Side chains at the interface of a minibinder and a cupin protein

The target, a cupin domain-containing protein from Alcaligenaceae: MAALRIRQVRLHKKLSLRKLAELAEVSPGLISQVERGLTQPSLDTLRQIARALDTPLFSLLDDNVEQVAVVRQNERMSIQSASGVQYQRVSPGFGSIEMLAGFLPPGGSSVGQRWSHPAEECVLVTEGQLLVDVGDDQHCLQTGDSCYFNSSLPHAYRNPYDKDVRFIVAITPPSY

The starting binder, 66 residues long: MLSEEELVELFYKELKEYMKKMLKKNGMGDKEFNLPKSIVKKFKNAKEYYRYKRSAERFLFLILQQ

The binder's short strand pairs with target Ser78 and Gln80, while its third helix lies across target Met77, Arg89 and Leu100 and reaches Trp115. All structures and changes in binding here are computed, not measured. Each round alters the parent, the best design so far. Substituted residues are the binder's, and the partners named for them are the target's.

Q: In round 1, Gly27 grazes target Arg114, Arg51 grazes Asp63, and Lys47 and Arg54 have no lasting partner. Does G27E+K47M+R51F+R54M improve predicted binding?

A: No, it makes it far worse, and no reliable complex emerges. The sparse old contacts do not explain this, though the loop may need glycine's flexibility.

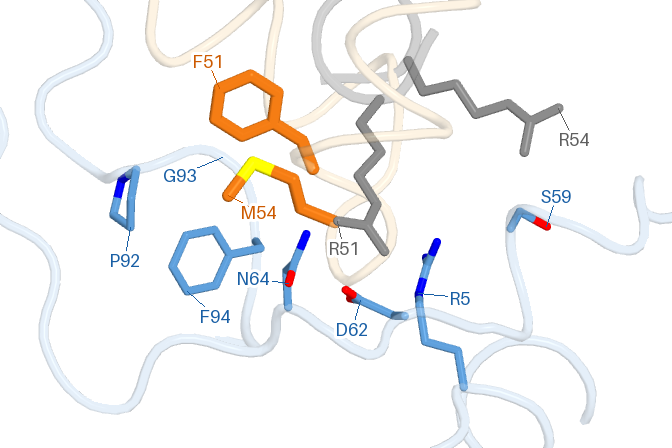
R54M and R51F overlaid on the parent's pose near target Asp62, Asn64 and Phe94, with old side chains gray, new ones orange and target residues blue. The close-ups each come from a single predicted structure, whose polar contacts are dashed; the text follows the consensus of the predictions, so the two can differ.

Q: Lys42 forms a salt bridge with target Glu75, Ser55 hydrogen-bonds to Arg89, Phe61 touches Trp115 and Tyr176, and Leu64 pairs backbones with Arg114 and Trp115. Judge K42Y+S55W+F61Y+L64H: does predicted binding drop?

A: Yes, it drops. Binder Trp55 reaches target Gly93 and Phe94, but that salt bridge, the serine's side-chain bond and the backbone pairing disappear. New polar contacts elsewhere apparently cannot compensate.

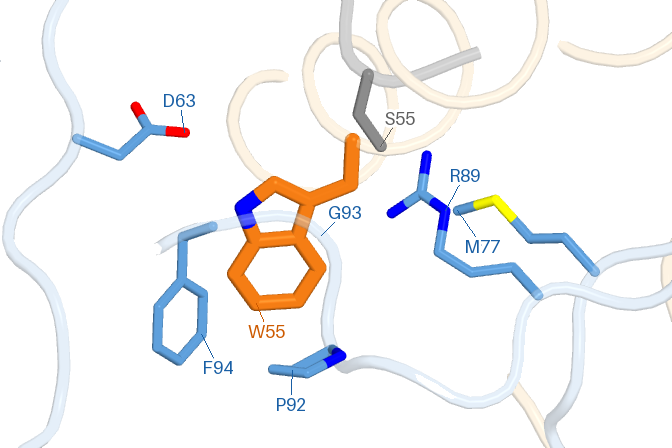
S55W beside target Arg89, Gly93 and Phe94.

Q: Leu23 rests on target Ile79, Arg54 has no stable partner, and Leu64 lies along Arg114 and Trp115. In which direction does L23R+R54S+L64I push modelled binding?

A: Steeply downward, leaving no dependable pose. Arginine may suit the nonpolar Ile79 poorly, and branched isoleucine may disturb the backbone pairing.

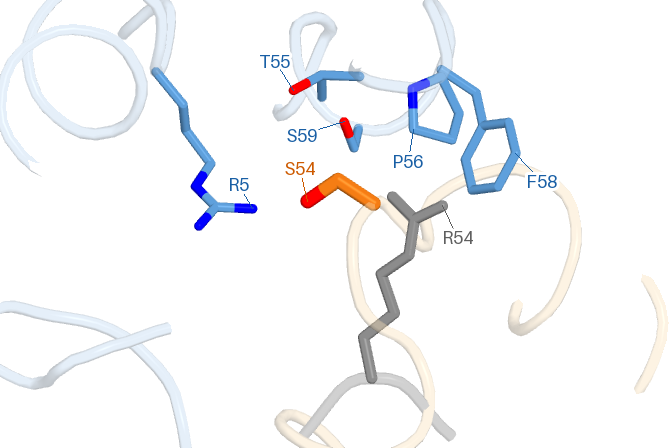
R54S overlaid on the parent's pose near target Thr55, Pro56 and Ser59.

Q: Leu23 touches target Ile79, Ile63 touches Tyr87, and Arg54 is unengaged. Could L23Q+R54W+I63R give a tighter predicted hold?

A: No, a far looser one, with no trustworthy placement. Two hydrophobic contacts turn polar or charged, a plausible cost, although neither is tested alone.

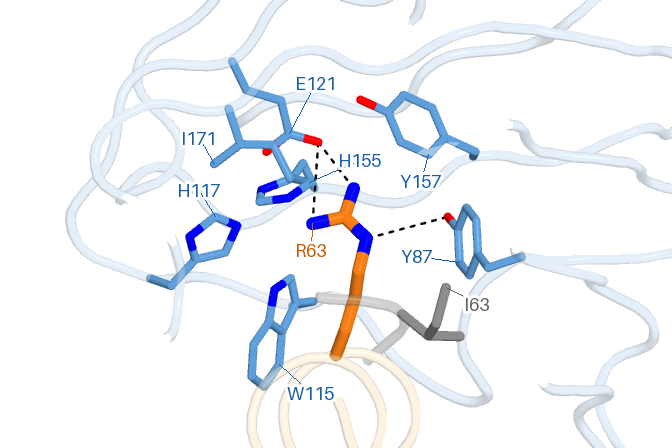
I63R among target Tyr87, Trp115 and Glu121.

Q: Lys31 lies along target Ile79, Gln80 and Ser81, Ala46 has no regular partner, Tyr52 touches Met77, and Phe59 nestles among Met77, Ile79, Arg89 and Leu100. Characterise the computed outcome of K31H+A46T+Y52F+F59L.

A: Essentially unchanged binding, so the parent stays. Binder His31 keeps lysine's partners, Phe52 only brushes target Met77, and Leu59 loses target Gln88 and Leu100. A new backbone bond from binder Asp30 to target Ala82 may offset the losses.

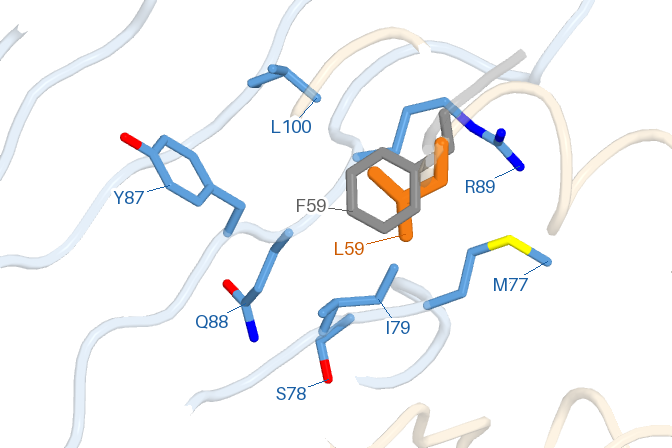
F59L among target Met77, Ile79, Arg89 and Leu100.

Q: Lys31 covers target Ile79 to Ser81, Glu32 pairs backbones with Gln80, and Ile39 touches Glu75. Is K31H+E32T+I39M bad news for predicted binding?

A: No, it is good news, and this becomes the parent. All three positions keep their partners. Binder Asp30, Pro36 and Ser38 gain contacts with target Ala82, Arg76 and Asn74 respectively, while binder Tyr52 loosens from target Met77. Threonine favors strands and may steady the pairing, but the credit is shared.

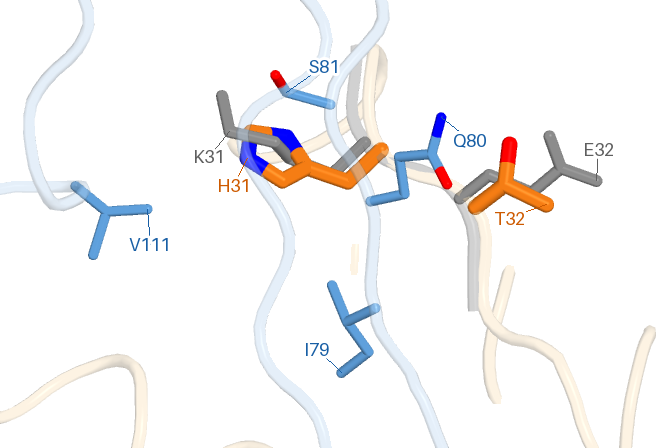
K31H and E32T beside target Ile79, Gln80 and Ser81.

Q: In this parent, Tyr52 grazes target Met77, Ala56 rests on it, Phe59 fills the neighboring pocket, and Gln66 bonds to Ser110 and Glu121. Does Y52Q+A56R+F59M+Q66M improve predicted binding?

A: No, it makes it far worse, with no convincing complex. Arginine may crowd the space alanine occupied, and methionine cannot reproduce glutamine's side-chain hydrogen bond.

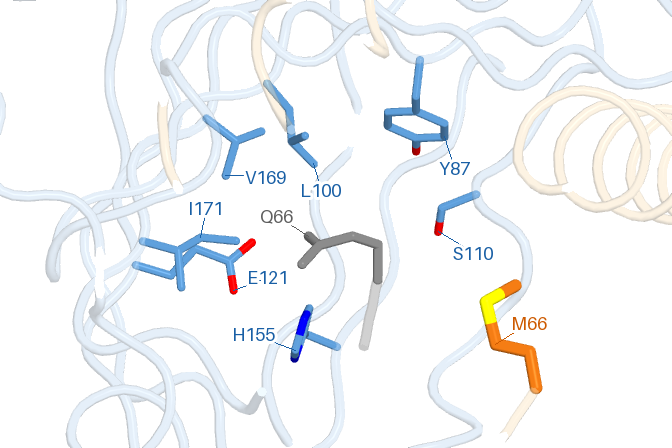
Q66M overlaid on the parent's pose near target Ser110, Glu121 and His155.

Q: Phe33 covers target Met77 and Ile79, Pro36 meets Asn74 to Arg76, Tyr52 skims Met77, and Gln66 bonds to Ser110 and Glu121. Judge F33K+P36L+Y52D+Q66E: does predicted binding drop?

A: Yes, sharply, and the binder finds no reliable position. Charges beside target Met77 probably fit badly, and binder Glu66 could repel target Glu121.

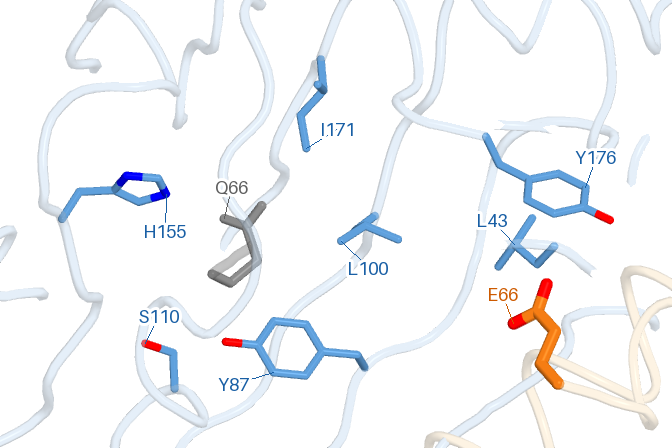
Q66E overlaid on the parent's pose near target Tyr87, Ser110 and His155.

Q: Tyr50 touches target Gln40, Tyr52 grazes Met77, Ser55 bonds to Arg89, and Leu62 sits against Glu98, Leu100 and Ile171. Which way does Y50H+Y52S+S55D+L62W push modelled binding?

A: Far downward. Binder His50 moves to target Leu43, Ser52 loses touch, and Asp55 keeps only its backbone bond to target Arg89. Binder Trp62 trades target Glu98 for Val169, and its bulk may unseat the helix.

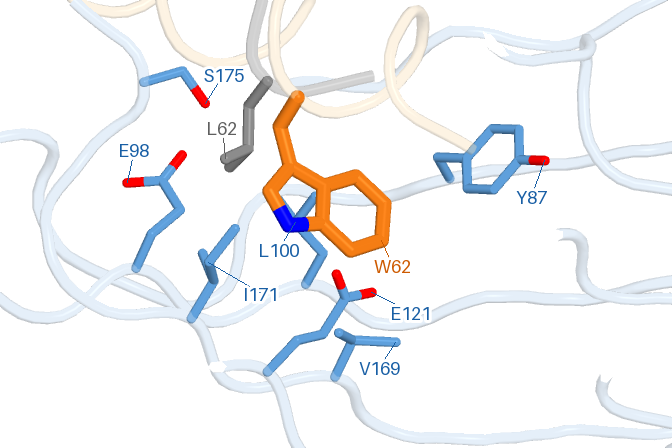
L62W among target Leu100, Val169 and Ile171.

Q: Phe33 and Phe59 both press on target Met77 and Ile79, while Arg51 brushes Asn64 and Phe94. Could F33S+R51S+F59M give a tighter predicted hold?

A: No, a much looser one, without a credible pose. Removing both rings probably strips too much cover from this hydrophobic patch.

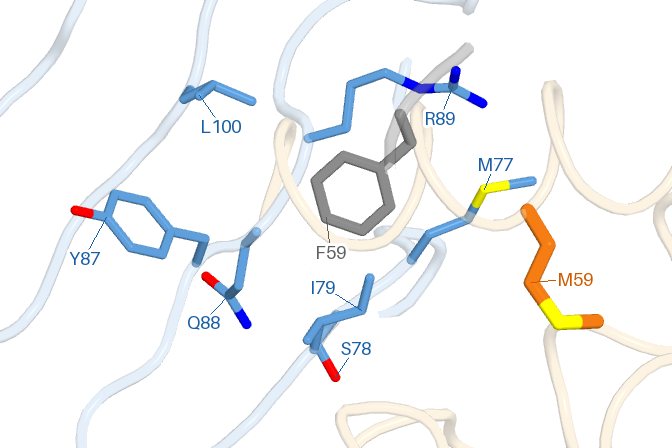
F59M overlaid on the parent's pose near target Met77, Ile79 and Leu100.

Q: Arg54 bonds to the backbone of target Pro41, while Phe59 and Leu62 share Leu100. Characterise the computed outcome of R54M+F59Q+L62R.

A: Severely impaired binding, with no dependable complex. Burying an amide and a charge where nonpolar side chains sat is likely costly, since both must shed water.

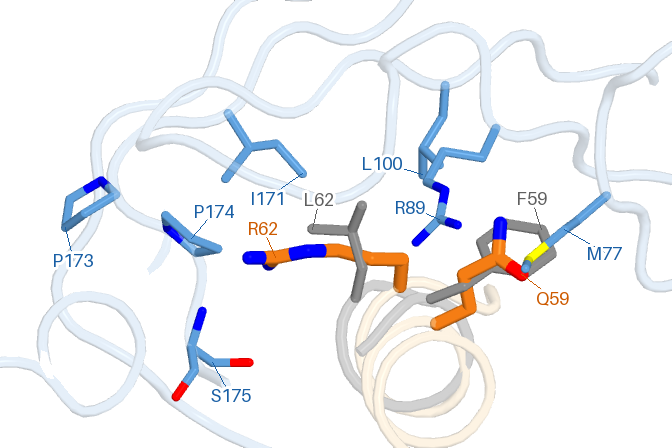
F59Q and L62R overlaid on the parent's pose near target Met77, Arg89 and Leu100.

Q: Ser38 bonds to the backbone of target Asn74, Tyr52 skims Met77, and Phe59 occupies its pocket by Ile79 and Leu100. Is S38H+Y52F+F59L bad news for predicted binding?

A: Yes, very bad news, and no pose is convincing. Y52F and F59L were tolerated in round 5, so suspicion falls on the bulkier His38, although the parent differs too.

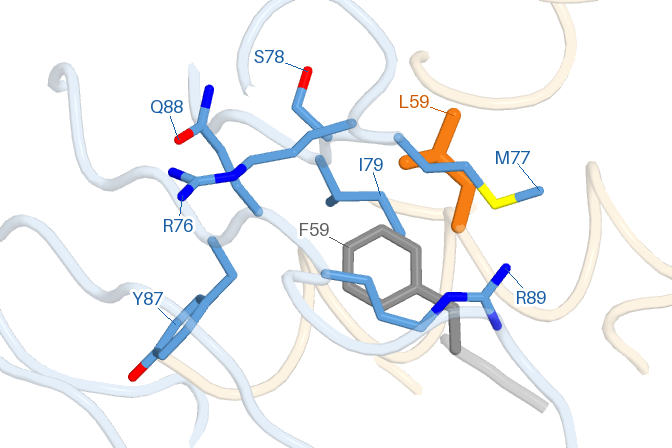
F59L overlaid on the parent's pose near target Met77, Ile79 and Tyr87.

Q: Phe11 has no lasting partner, Asn26 bonds through its backbone to target Arg114, His31 covers Ile79 to Ser81, and Thr32 pairs with Gln80. Does F11N+N26Y+H31K+T32E improve predicted binding?

A: No, it makes it worse. Positions 26 and 32 keep their backbone bonds, but Lys31 trades target Gln80 for Val111, and binder Asp30 releases target Ala82. That bond accompanied His31 in rounds 5 and 6, suggesting histidine supports it. Losing Phe11 may also weaken the binder's fold.

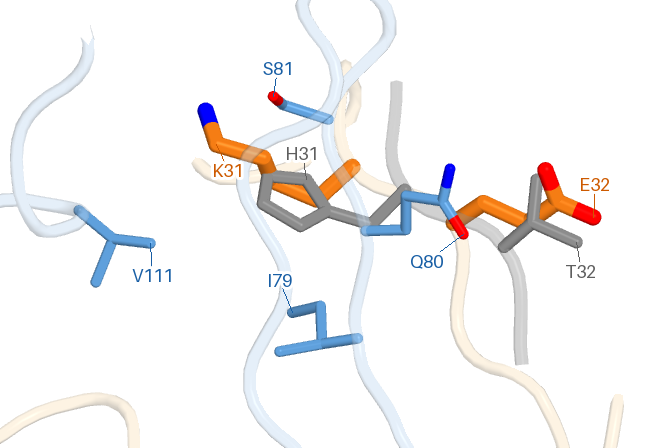
H31K and T32E beside target Ile79, Gln80, Ser81 and Val111.

Q: Asn26 bonds to target Arg114, Phe33 covers Met77 and Ile79, Arg54 bonds to Pro41, and Gln65 to His155. Judge N26W+F33V+R54E+Q65T: does predicted binding drop?

A: Yes, it drops. Binder Trp26 and Thr65 keep their backbone bonds and touch target Trp115, but Val33 misses target Met77 and Glu54 loses target Pro41. Binder Arg58 also sits close to target Arg89, where repulsion may add to the cost.

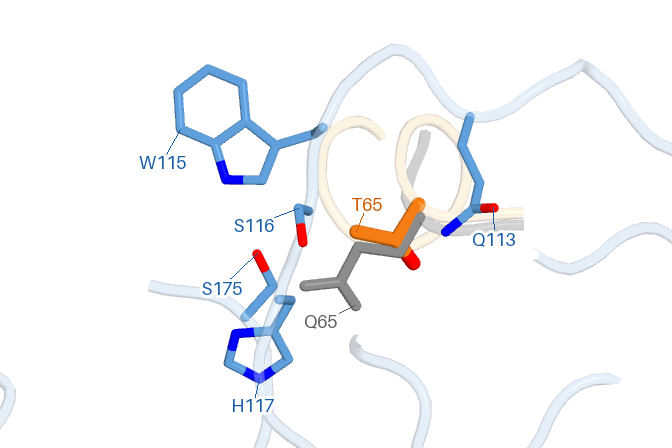
Q65T near target Trp115, His117 and Ser175.

Q: Leu23 touches target Ile79, Ser55 bonds twice to Arg89, and Leu62 meets Glu98, Leu100 and Ile171. In which direction does L23M+S55A+L62I push modelled binding?

A: Steeply downward, with no reliable placement. These substitutions look mild, but alanine lacks serine's hydroxyl, and isoleucine's branching may fit the site poorly.

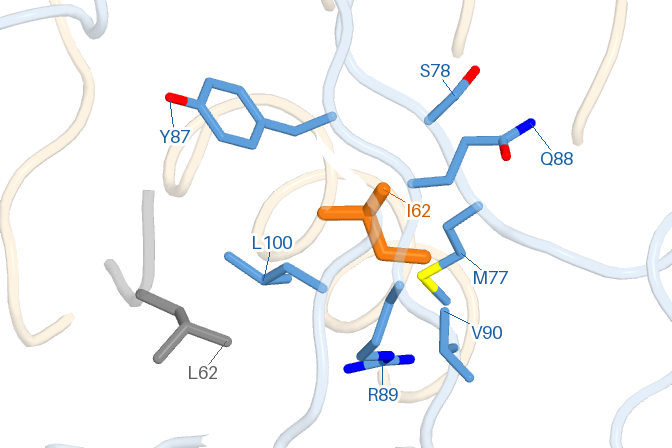
L62I overlaid on the parent's pose near target Tyr87, Arg89 and Leu100.

Q: Ala46 has no regular partner, Lys47 touches target Met1, Arg58 forms a salt bridge with Glu98 amid Phe94, Pro174 and Tyr176, and Ile63 meets Ile79, Tyr87 and Val111. Could A46T+K47E+R58T+I63V give a tighter predicted hold?

A: Yes, a tighter hold, and this becomes the parent. Binder Thr58 gives up the salt bridge, hydrogen-bonds to target Arg89 and keeps Tyr176. Binder Val63 retains only target Tyr87, Glu47 keeps target Met1, and Thr46 remains unengaged. Binder Leu60, Leu62 and Gln66 gain packing, so smaller side chains may let the helix settle, though no substitution is isolated.

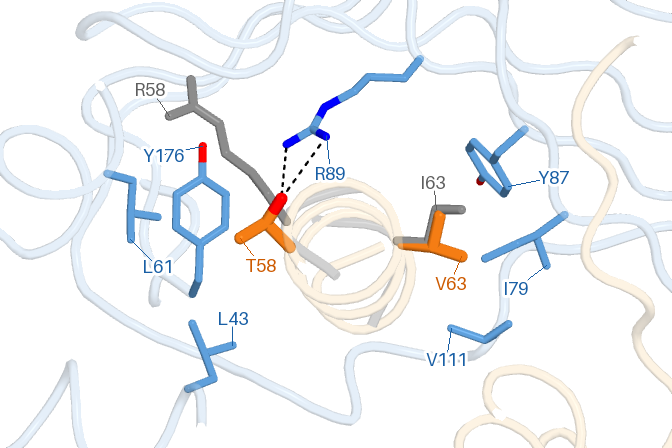
R58T and I63V near target Tyr87, Arg89 and Tyr176.

Q: Ser38 bonds to target Asn74, Tyr52 now has no stable partner, and Thr58 engages Arg89 and Tyr176. Characterise the computed outcome of S38H+Y52F+T58R.

A: Severely impaired binding, without a trustworthy pose. Arg58 was compatible with earlier parents and Phe52 was tolerated in round 5, so His38 is again the likeliest cause.

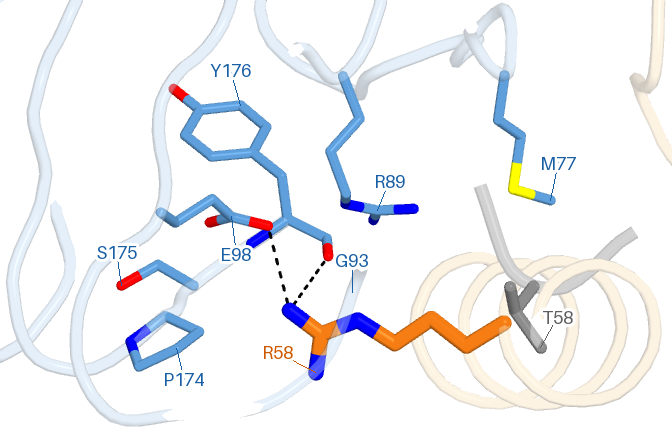
T58R overlaid on the parent's pose near target Arg89, Glu98 and Tyr176.

The best design comes from round 16 and carries K31H+E32T+I39M+A46T+K47E+R58T+I63V. Its predicted binding is far better than the start's, and its interface is modelled with confidence.

Final sequence: MLSEEELVELFYKELKEYMKKMLKKNGMGDHTFNLPKSMVKKFKNTEEYYRYKRSAETFLFLVLQQ

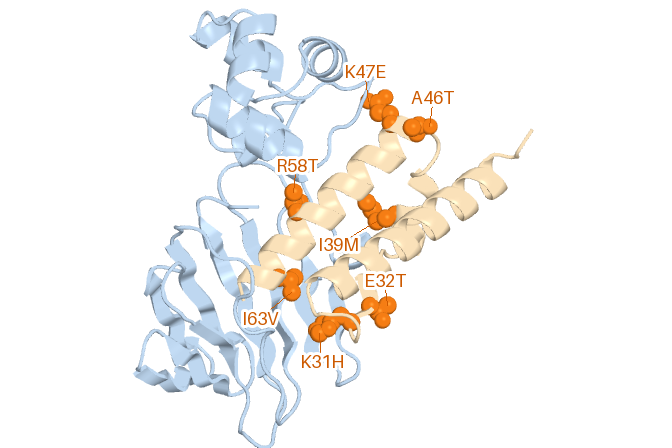
The final complex, with the target pale blue, the binder pale orange and side chains that differ from the start as orange spheres.

The predictions favor a binder that pairs backbones with target Ser78, Gln80 and Ala82, helped by His31 and Thr32, and with target Arg114 and Trp115 through Leu64. Hydrophobic binder residues Leu23, Phe33, Phe59 and Leu62 cover the patch formed by target Met77, Ile79 and Leu100, with a compact Val63 against target Tyr87. Small hydroxyl side chains suit the polar sites: binder Ser38 at target Asn74, and binder Ser55 and Thr58 at target Arg89. Binder Lys42 complements target Glu75.

Because substitutions came in groups, each preference is an inference. The predictions argue against polar or charged residues on the hydrophobic patch, shrinking binder Phe33, adding bulk at binder positions 38, 56 or 62, and losing the backbone pairing at either site.